Redesigning a minibinder for a universal stress protein

The target was a universal stress protein from Methanomassiliicoccales.

Target sequence: MGERSKVLVCVDGSENSLRAVEFARDLLVPIDAYVTLLVVVTPMDCDYFMDRTAPVCDVNAIAEAKSRAAASLLTEAGVDHCLSALTGNPAEVILRVAARHDLVVMGRKGSGSSPAIALGGVAGQVSQNIKVPLLLVP

Starting binder: LVVNVKNMSKEERKEAIKEALELAEEKDEYVIVLPEVKKNWKKFIERIIEILEKKGDSSAEPLKKYLEKL

Co-folded model of the target and the binder:
């Protein structure tokens, strides 16, 4: 009895990450696979919320907001998925979770605020160390 | 852009990734990193090629070449 293929799709709420989800949707409609939608909530995300309204960081609310469009795209296409909300350094978390998946799909630029071509960025760190196939979507 | 990292040293991989990311940024292309091949990833590669060909994206060609060597 074979295991169902698992694909990790990383989202950060950016337009680039949504394009990655759109590619994953198209990729997986004809393939019997399961998607983990991963949101990594960073300390910066928590500082923004604490500065505005709440004394306590609501990790689940942040992850839900960042993944809502992505989840809708997959649901509308009939692609099985779940949301995974984790805290920490994005590259480290992605690499840890990726080990249990057959493919990782993510945006090449992420939030678009840092030089995505830098080896220190999330895409660069993941690309240098990942041990499963990785697709970086422009 | 396809980066097959299976047999690269840590330093070779770092340089290959740097070069690929720089070129992908310049040309607005996909980057596909391929470490050691494991079960069932071939179907994903074939589907990626199909999608890229429909888009007219030049990234499909190096990926097809990689698949032929398997």

All structures and binding effects described here were computed, and none was measured in an experiment.

The first variant was p.Tyr30Phe + p.Lys43Pro. In a binder loop, Tyr30 lay against the target's Phe23, Leu135, Val137 and Pro138, while Lys43, in the binder's second helix, hydrogen-bonded to target Ser5 and touched Ile31. Against the starting design, the pair was predicted to leave binding about the same. Phe30 kept the tyrosine's neighbors, and Pro43 gave up the hydrogen bond, suggesting that it was dispensable. The starting design remained the current lead.

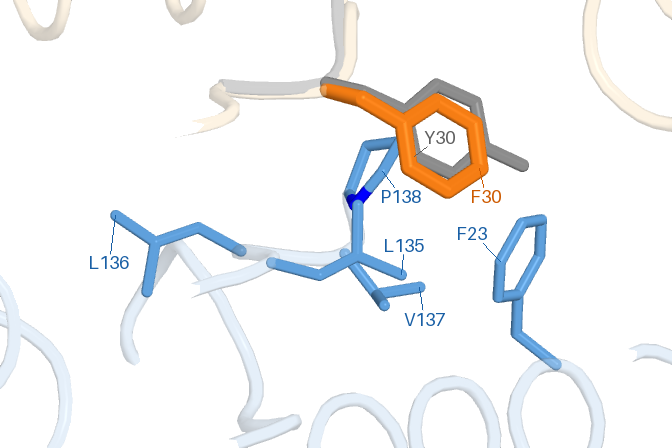
The p.Tyr30Phe site, with the old side chain in gray, the new one in orange, and target residues including Phe23, Leu135 and Pro138 in blue. These views use one predicted model apiece and draw its polar contacts as dashes; only those that persist from model to model count as bonds in the text.

Next, p.Lys14Arg + p.Tyr30Phe paired the same loop mutation with one in the first helix, where Lys14 rested on target Leu119. Introducing both left modelled binding essentially intact. Arg14 still met Leu119 and Phe30 occupied the same patch, so these similar side chains probably did the same jobs.

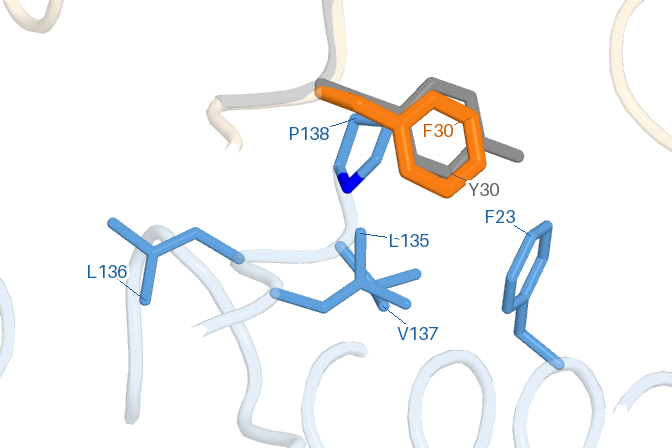
The p.Tyr30Phe mutation beside target Phe23 and Leu135 through Pro138.

In p.Glu25Val + p.Asn40Gln, the first helix's Glu25 had formed a salt bridge with target Arg108, whereas the second helix's Asn40 had no lasting partner on the target. With both installed, the binder was predicted to be roughly equivalent. Val25 only grazed Arg108, and Gln40 stayed out of the interface. The salt bridge may have been worth little, as is common where water competes for the charges.

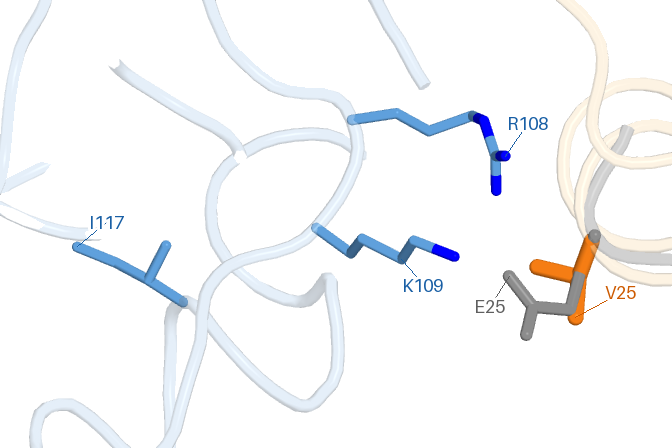
The p.Glu25Val mutation near target Arg108, Lys109 and Ile117.

The mutation p.Trp41Phe shrank an aromatic side chain in the second helix that had leaned on target Pro133. In terms of predicted binding, it was an improvement over the current lead. Phe41 touched both Leu103 and Pro133 of the target, and binder Phe44 picked up target Leu27. The smaller ring plausibly let the helix settle better against this nonpolar surface. This variant became the current lead.

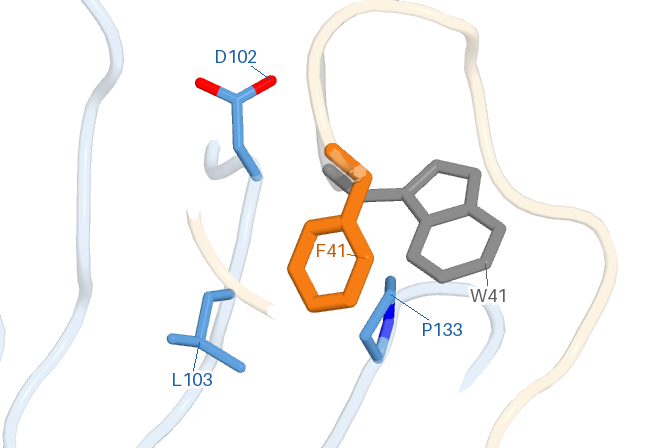
The p.Trp41Phe mutation beside target Asp102, Leu103 and Pro133.

On that background, p.Ile17Lys put a charge in the first helix, where isoleucine had sat against target Ser127 and Gln128. The variant showed greatly reduced binding in the predictions. Lys17 hydrogen-bonded to the backbone of both residues, but binder Arg13 lost its own bonds to them. The lysine apparently displaced a useful neighbor while bringing a charge into a closely packed spot.

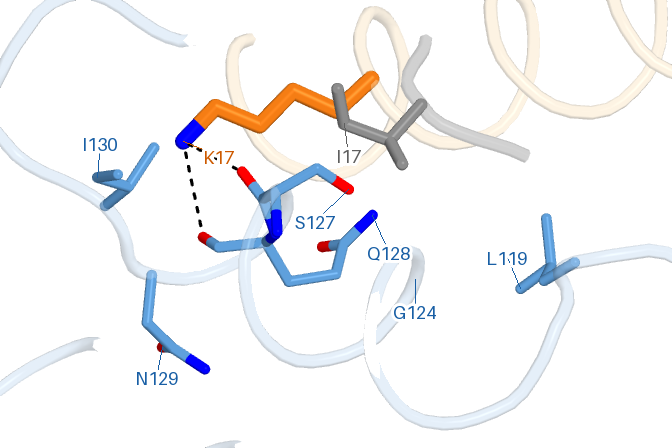
The p.Ile17Lys mutation with target Ser127, Gln128 and their neighbors.

Then p.Tyr30Phe was tried alone, removing the hydroxyl from a ring that touched target Phe23, Val137 and Pro138 in the current lead. It was expected to leave binding much as it was. Phe30 kept those contacts and added target Leu135, so the hydroxyl seemed to matter little.

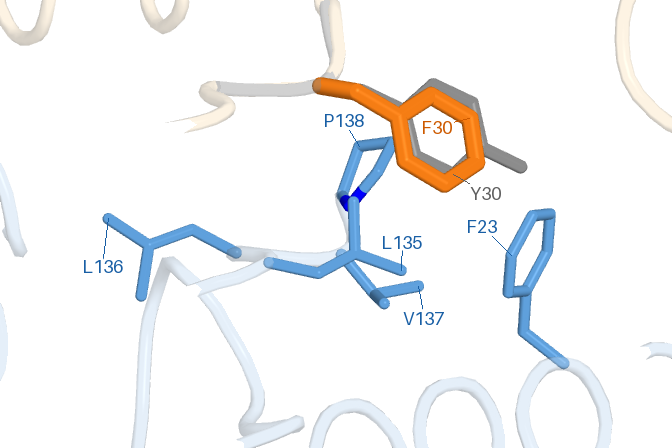
The p.Tyr30Phe site among target Phe23, Leu135, Val137 and Pro138.

The variant p.Lys18Ala + p.Tyr30Phe combined that swap with shortening Lys18, a first-helix residue lying on target Leu119. Against the current lead, predicted binding was about unchanged. Even alanine reached Leu119, which suggested that the lysine's length and charge were unnecessary. Phe30 again added target Leu135.

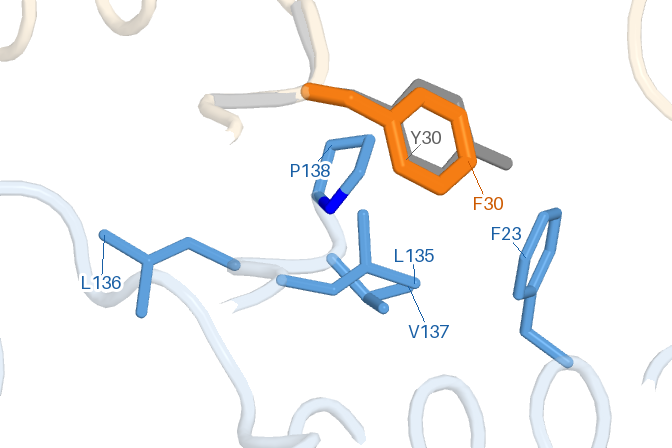
The p.Tyr30Phe mutation facing target Phe23 and Leu135 through Pro138.

With p.Ile32Lys, the change fell in the binder strand that paired with target Leu134 and Leu136, at a side chain resting on target Leu135. Introducing it sharply lowered computed binding. Lys32 still touched Leu135, while elsewhere binder Leu21 and Lys55 lost hold of target Arg108 and Phe23, respectively. The likely cost was burying a charged group on a hydrophobic strand with nothing to neutralize it.

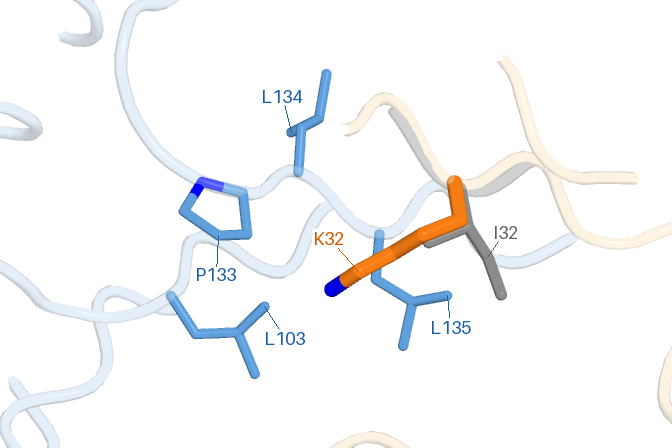
The p.Ile32Lys mutation beside target Leu103, Pro133, Leu134 and Leu135.

The charge reversal p.Glu29Lys altered a loop residue whose backbone hydrogen-bonded to target Arg108. With it installed, the binder was modelled as about equivalent. Lys29 made the same bond, presumably because a backbone interaction depends little on side-chain charge.

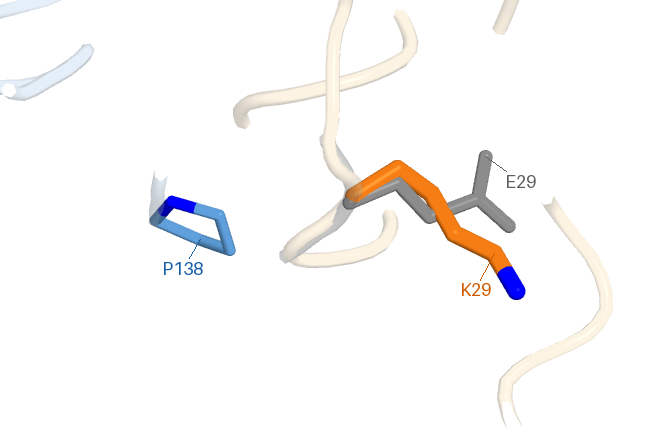
The p.Glu29Lys mutation near target Pro138.

In the second helix, p.Lys55Arg replaced a lysine that touched target Phe23. For predicted binding, it was neither a clear gain nor a clear loss. Arg55 kept that contact and formed a salt bridge with target Asp26, which was perhaps too exposed to water to add much.

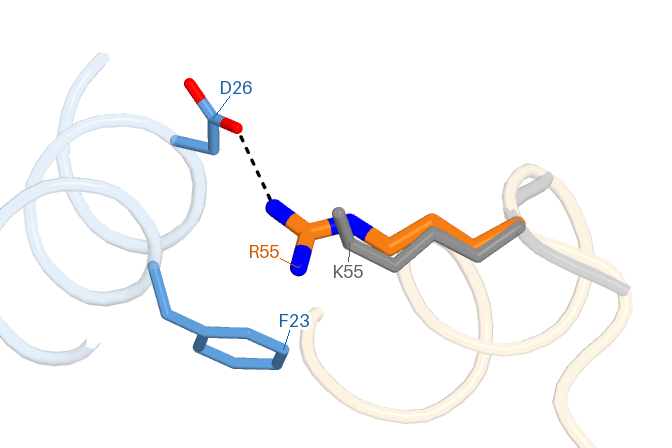
The p.Lys55Arg mutation with target Phe23 and Asp26.

The pair p.Glu29Val + p.Phe41Leu changed both the loop residue bonded to target Arg108 and the ring lying on target Leu103 and Pro133. This variant showed reduced binding in the model. Val29 lost the backbone bond, Leu41 reached only Pro133, and binder Phe44 let go of target Leu27. Leucine may have filled the space less well than a flat ring, although either mutation could have been responsible.

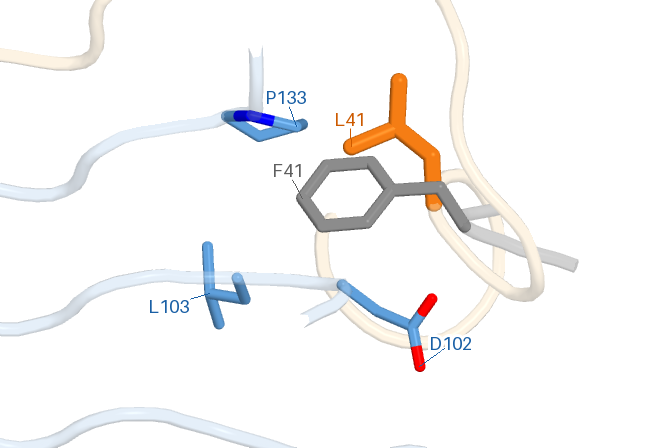
The p.Phe41Leu mutation beside target Asp102, Leu103 and Pro133.

In p.Ile17Asn + p.Ile51Phe, Ile17 had touched target Ser127 and Gln128, and Ile51, in the second helix, had met target Phe23, Asp26 and Leu27. The combination was expected to weaken binding. Asn17 hydrogen-bonded to Ser127 but no longer lay against Gln128. Phe51 kept its partners, while nearby binder residues Phe44 and Ile48 lost target Leu27 and Phe23, respectively. Polarity at position 17, crowding at 51, or both could have explained the result.

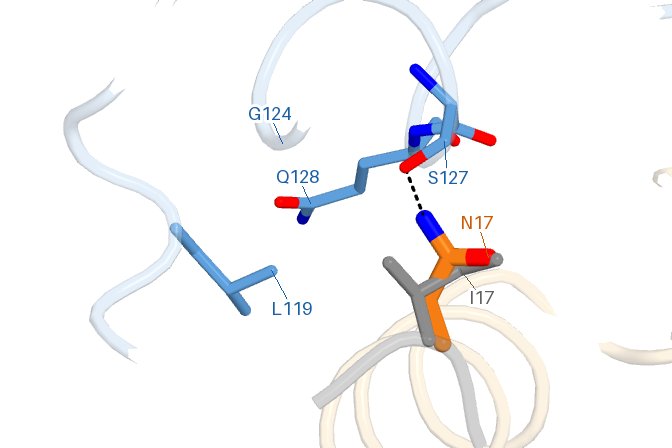
The p.Ile17Asn mutation near target Leu119, Gly124, Ser127 and Gln128.

Next came p.Glu25Lys + p.Tyr30Asn, replacing the acidic partner of target Arg108 and the ring on target Phe23, Val137 and Pro138. Against the current lead, it was predicted to bind about equally well. Lys25 merely brushed target Arg108 and Pro115, and Asn30 touched target Leu135 and Pro138. Neither the salt bridge nor the aromatic ring appeared essential.

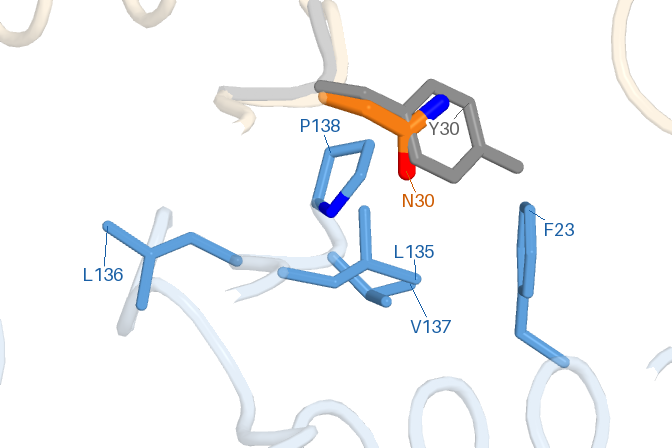
The p.Tyr30Asn mutation beside target Phe23 and Leu135 through Pro138.

The variant p.Ile17Tyr + p.Phe44Tyr placed a tyrosine in each helix. Ile17 had rested on target Ser127 and Gln128, and Phe44 had nestled among target Ser5, Val7, Leu27, Leu28 and Ile31. Introducing the pair lowered predicted binding severely. Tyr17 hydrogen-bonded to the Ser127 backbone and Tyr44 to Ser5, but binder Arg13 no longer lay against target Gln128 and Asn129. Extra bulk beside Arg13 and a hydroxyl in a largely greasy pocket were both plausible causes, and this variant could not separate them.

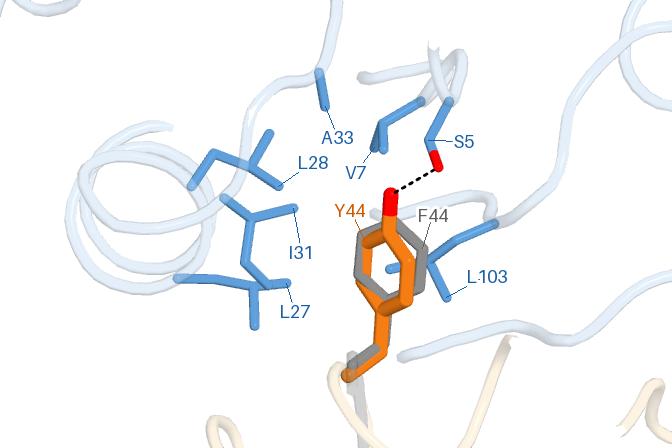
The p.Phe44Tyr mutation among target residues including Ser5, Val7, Leu27, Leu28 and Ile31.

With p.Lys18Phe, an aromatic ring replaced the lysine lying on target Leu119. The resulting binder was computed to be roughly equivalent. Phe18 touched Leu119 just as lysine and alanine had, pointing to an undemanding position.

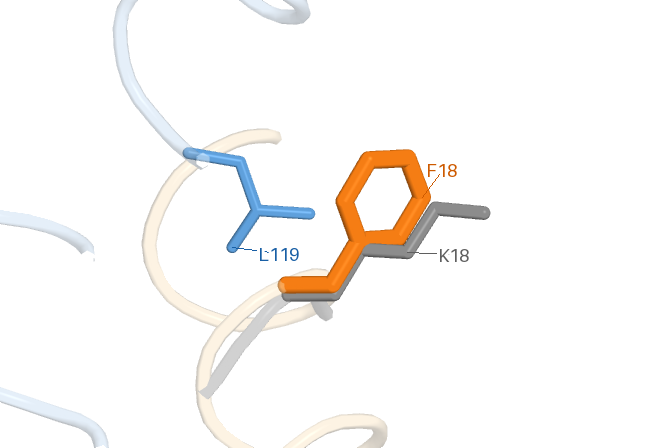
The p.Lys18Phe mutation next to target Leu119.

The pair p.Tyr30Phe + p.Ile51Leu changed two neighbors of target Phe23. Tyr30 had also touched target Val137 and Pro138, and Ile51 target Asp26 and Leu27. In terms of predicted binding, this was a step forward from the current lead. Phe30 added target Leu135 and Leu51 kept the isoleucine's partners, while binder Leu34 and Ile48 lost target Pro133 and Phe23, respectively. These contacts did not readily explain the gain. Since p.Tyr30Phe alone had been neutral, leucine's different branching may have helped, by itself or together with Phe30. Both mutations were carried forward into the current lead.

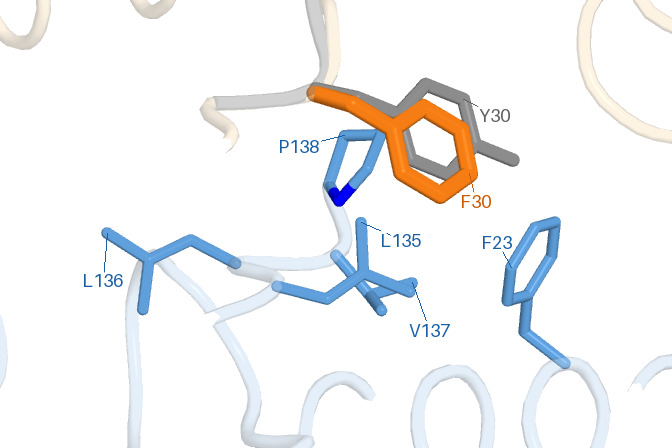
The p.Tyr30Phe mutation with target Phe23, Leu135, Val137 and Pro138.

Then p.Ile17Val trimmed a carbon from the side chain against target Ser127 and Gln128. The variant showed essentially unchanged binding in the predictions. Val17 retained both partners, consistent with a site suited to compact, nonpolar residues.

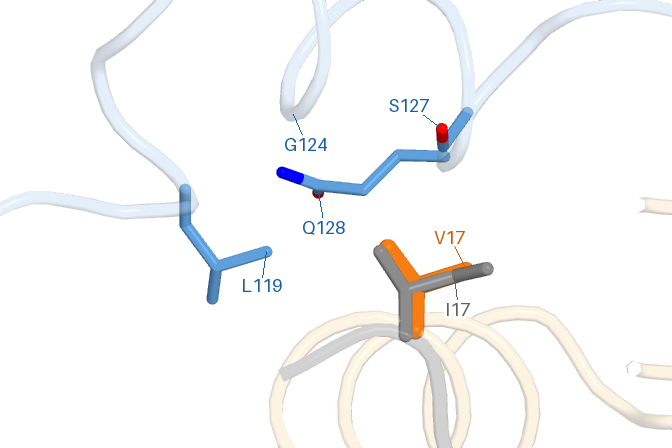
The p.Ile17Val mutation near target Leu119, Gly124, Ser127 and Gln128.

The mutation p.Lys14Arg returned on its own, again replacing a lysine resting on target Leu119. It was expected to leave binding about as it was. Arg14 kept that contact, and the two long, positive side chains seemed interchangeable.

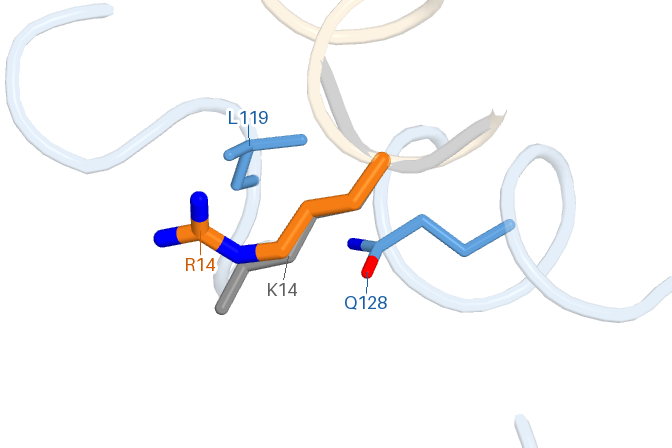
The p.Lys14Arg mutation beside target Leu119 and Gln128.

The best design overall carried p.Tyr30Phe + p.Trp41Phe + p.Ile51Leu. It was predicted to bind better than the starting design, and its interface was modelled with confidence.

Final binder: LVVNVKNMSKEERKEAIKEALELAEEKDEFVIVLPEVKKNFKKFIERIIELLEKKGDSSAEPLKKYLEKL

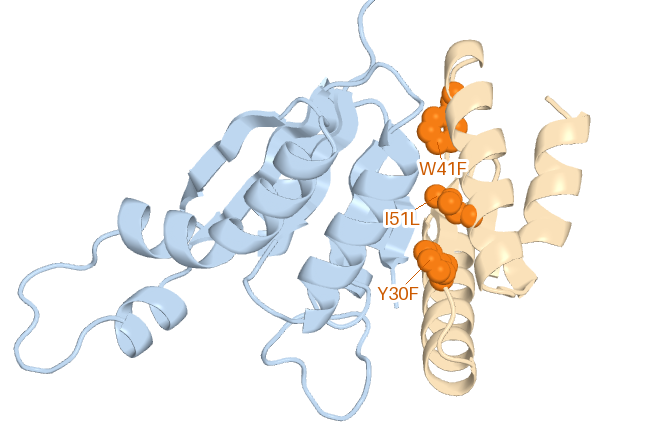
The whole final complex, with the target in pale blue, the binder in pale orange, and side chains that differ from the start as orange spheres.

For this target, the predictions favored a paired strand flanked by well-fitted nonpolar side chains. Binder Val31 and Val33 made backbone hydrogen bonds to target Leu136 and Leu134, with hydrophobic Ile32 between them covering target Leu135. In the binder's second helix, the favored set was Phe41 on target Leu103 and Pro133, Phe44 near target Val7, Leu28 and Ile31, and Leu51, alongside the loop's Phe30, on target Phe23. In the first helix, isoleucine or valine suited position 17, beside binder Arg13 and its bonds to the target backbone.

The predictions argued most clearly against lysine at binder positions 17 and 32. Paired mutations also cast doubt on Asn17, Tyr17, Val29, Leu41, Tyr44 and Phe51 in the binder, without isolating any of them. Binder positions 14, 18, 25 and 30 were forgiving. Added hydrogen bonds and salt bridges brought no evident gain in predicted binding, whereas both improvements came from reshaping hydrophobic side chains already at the interface.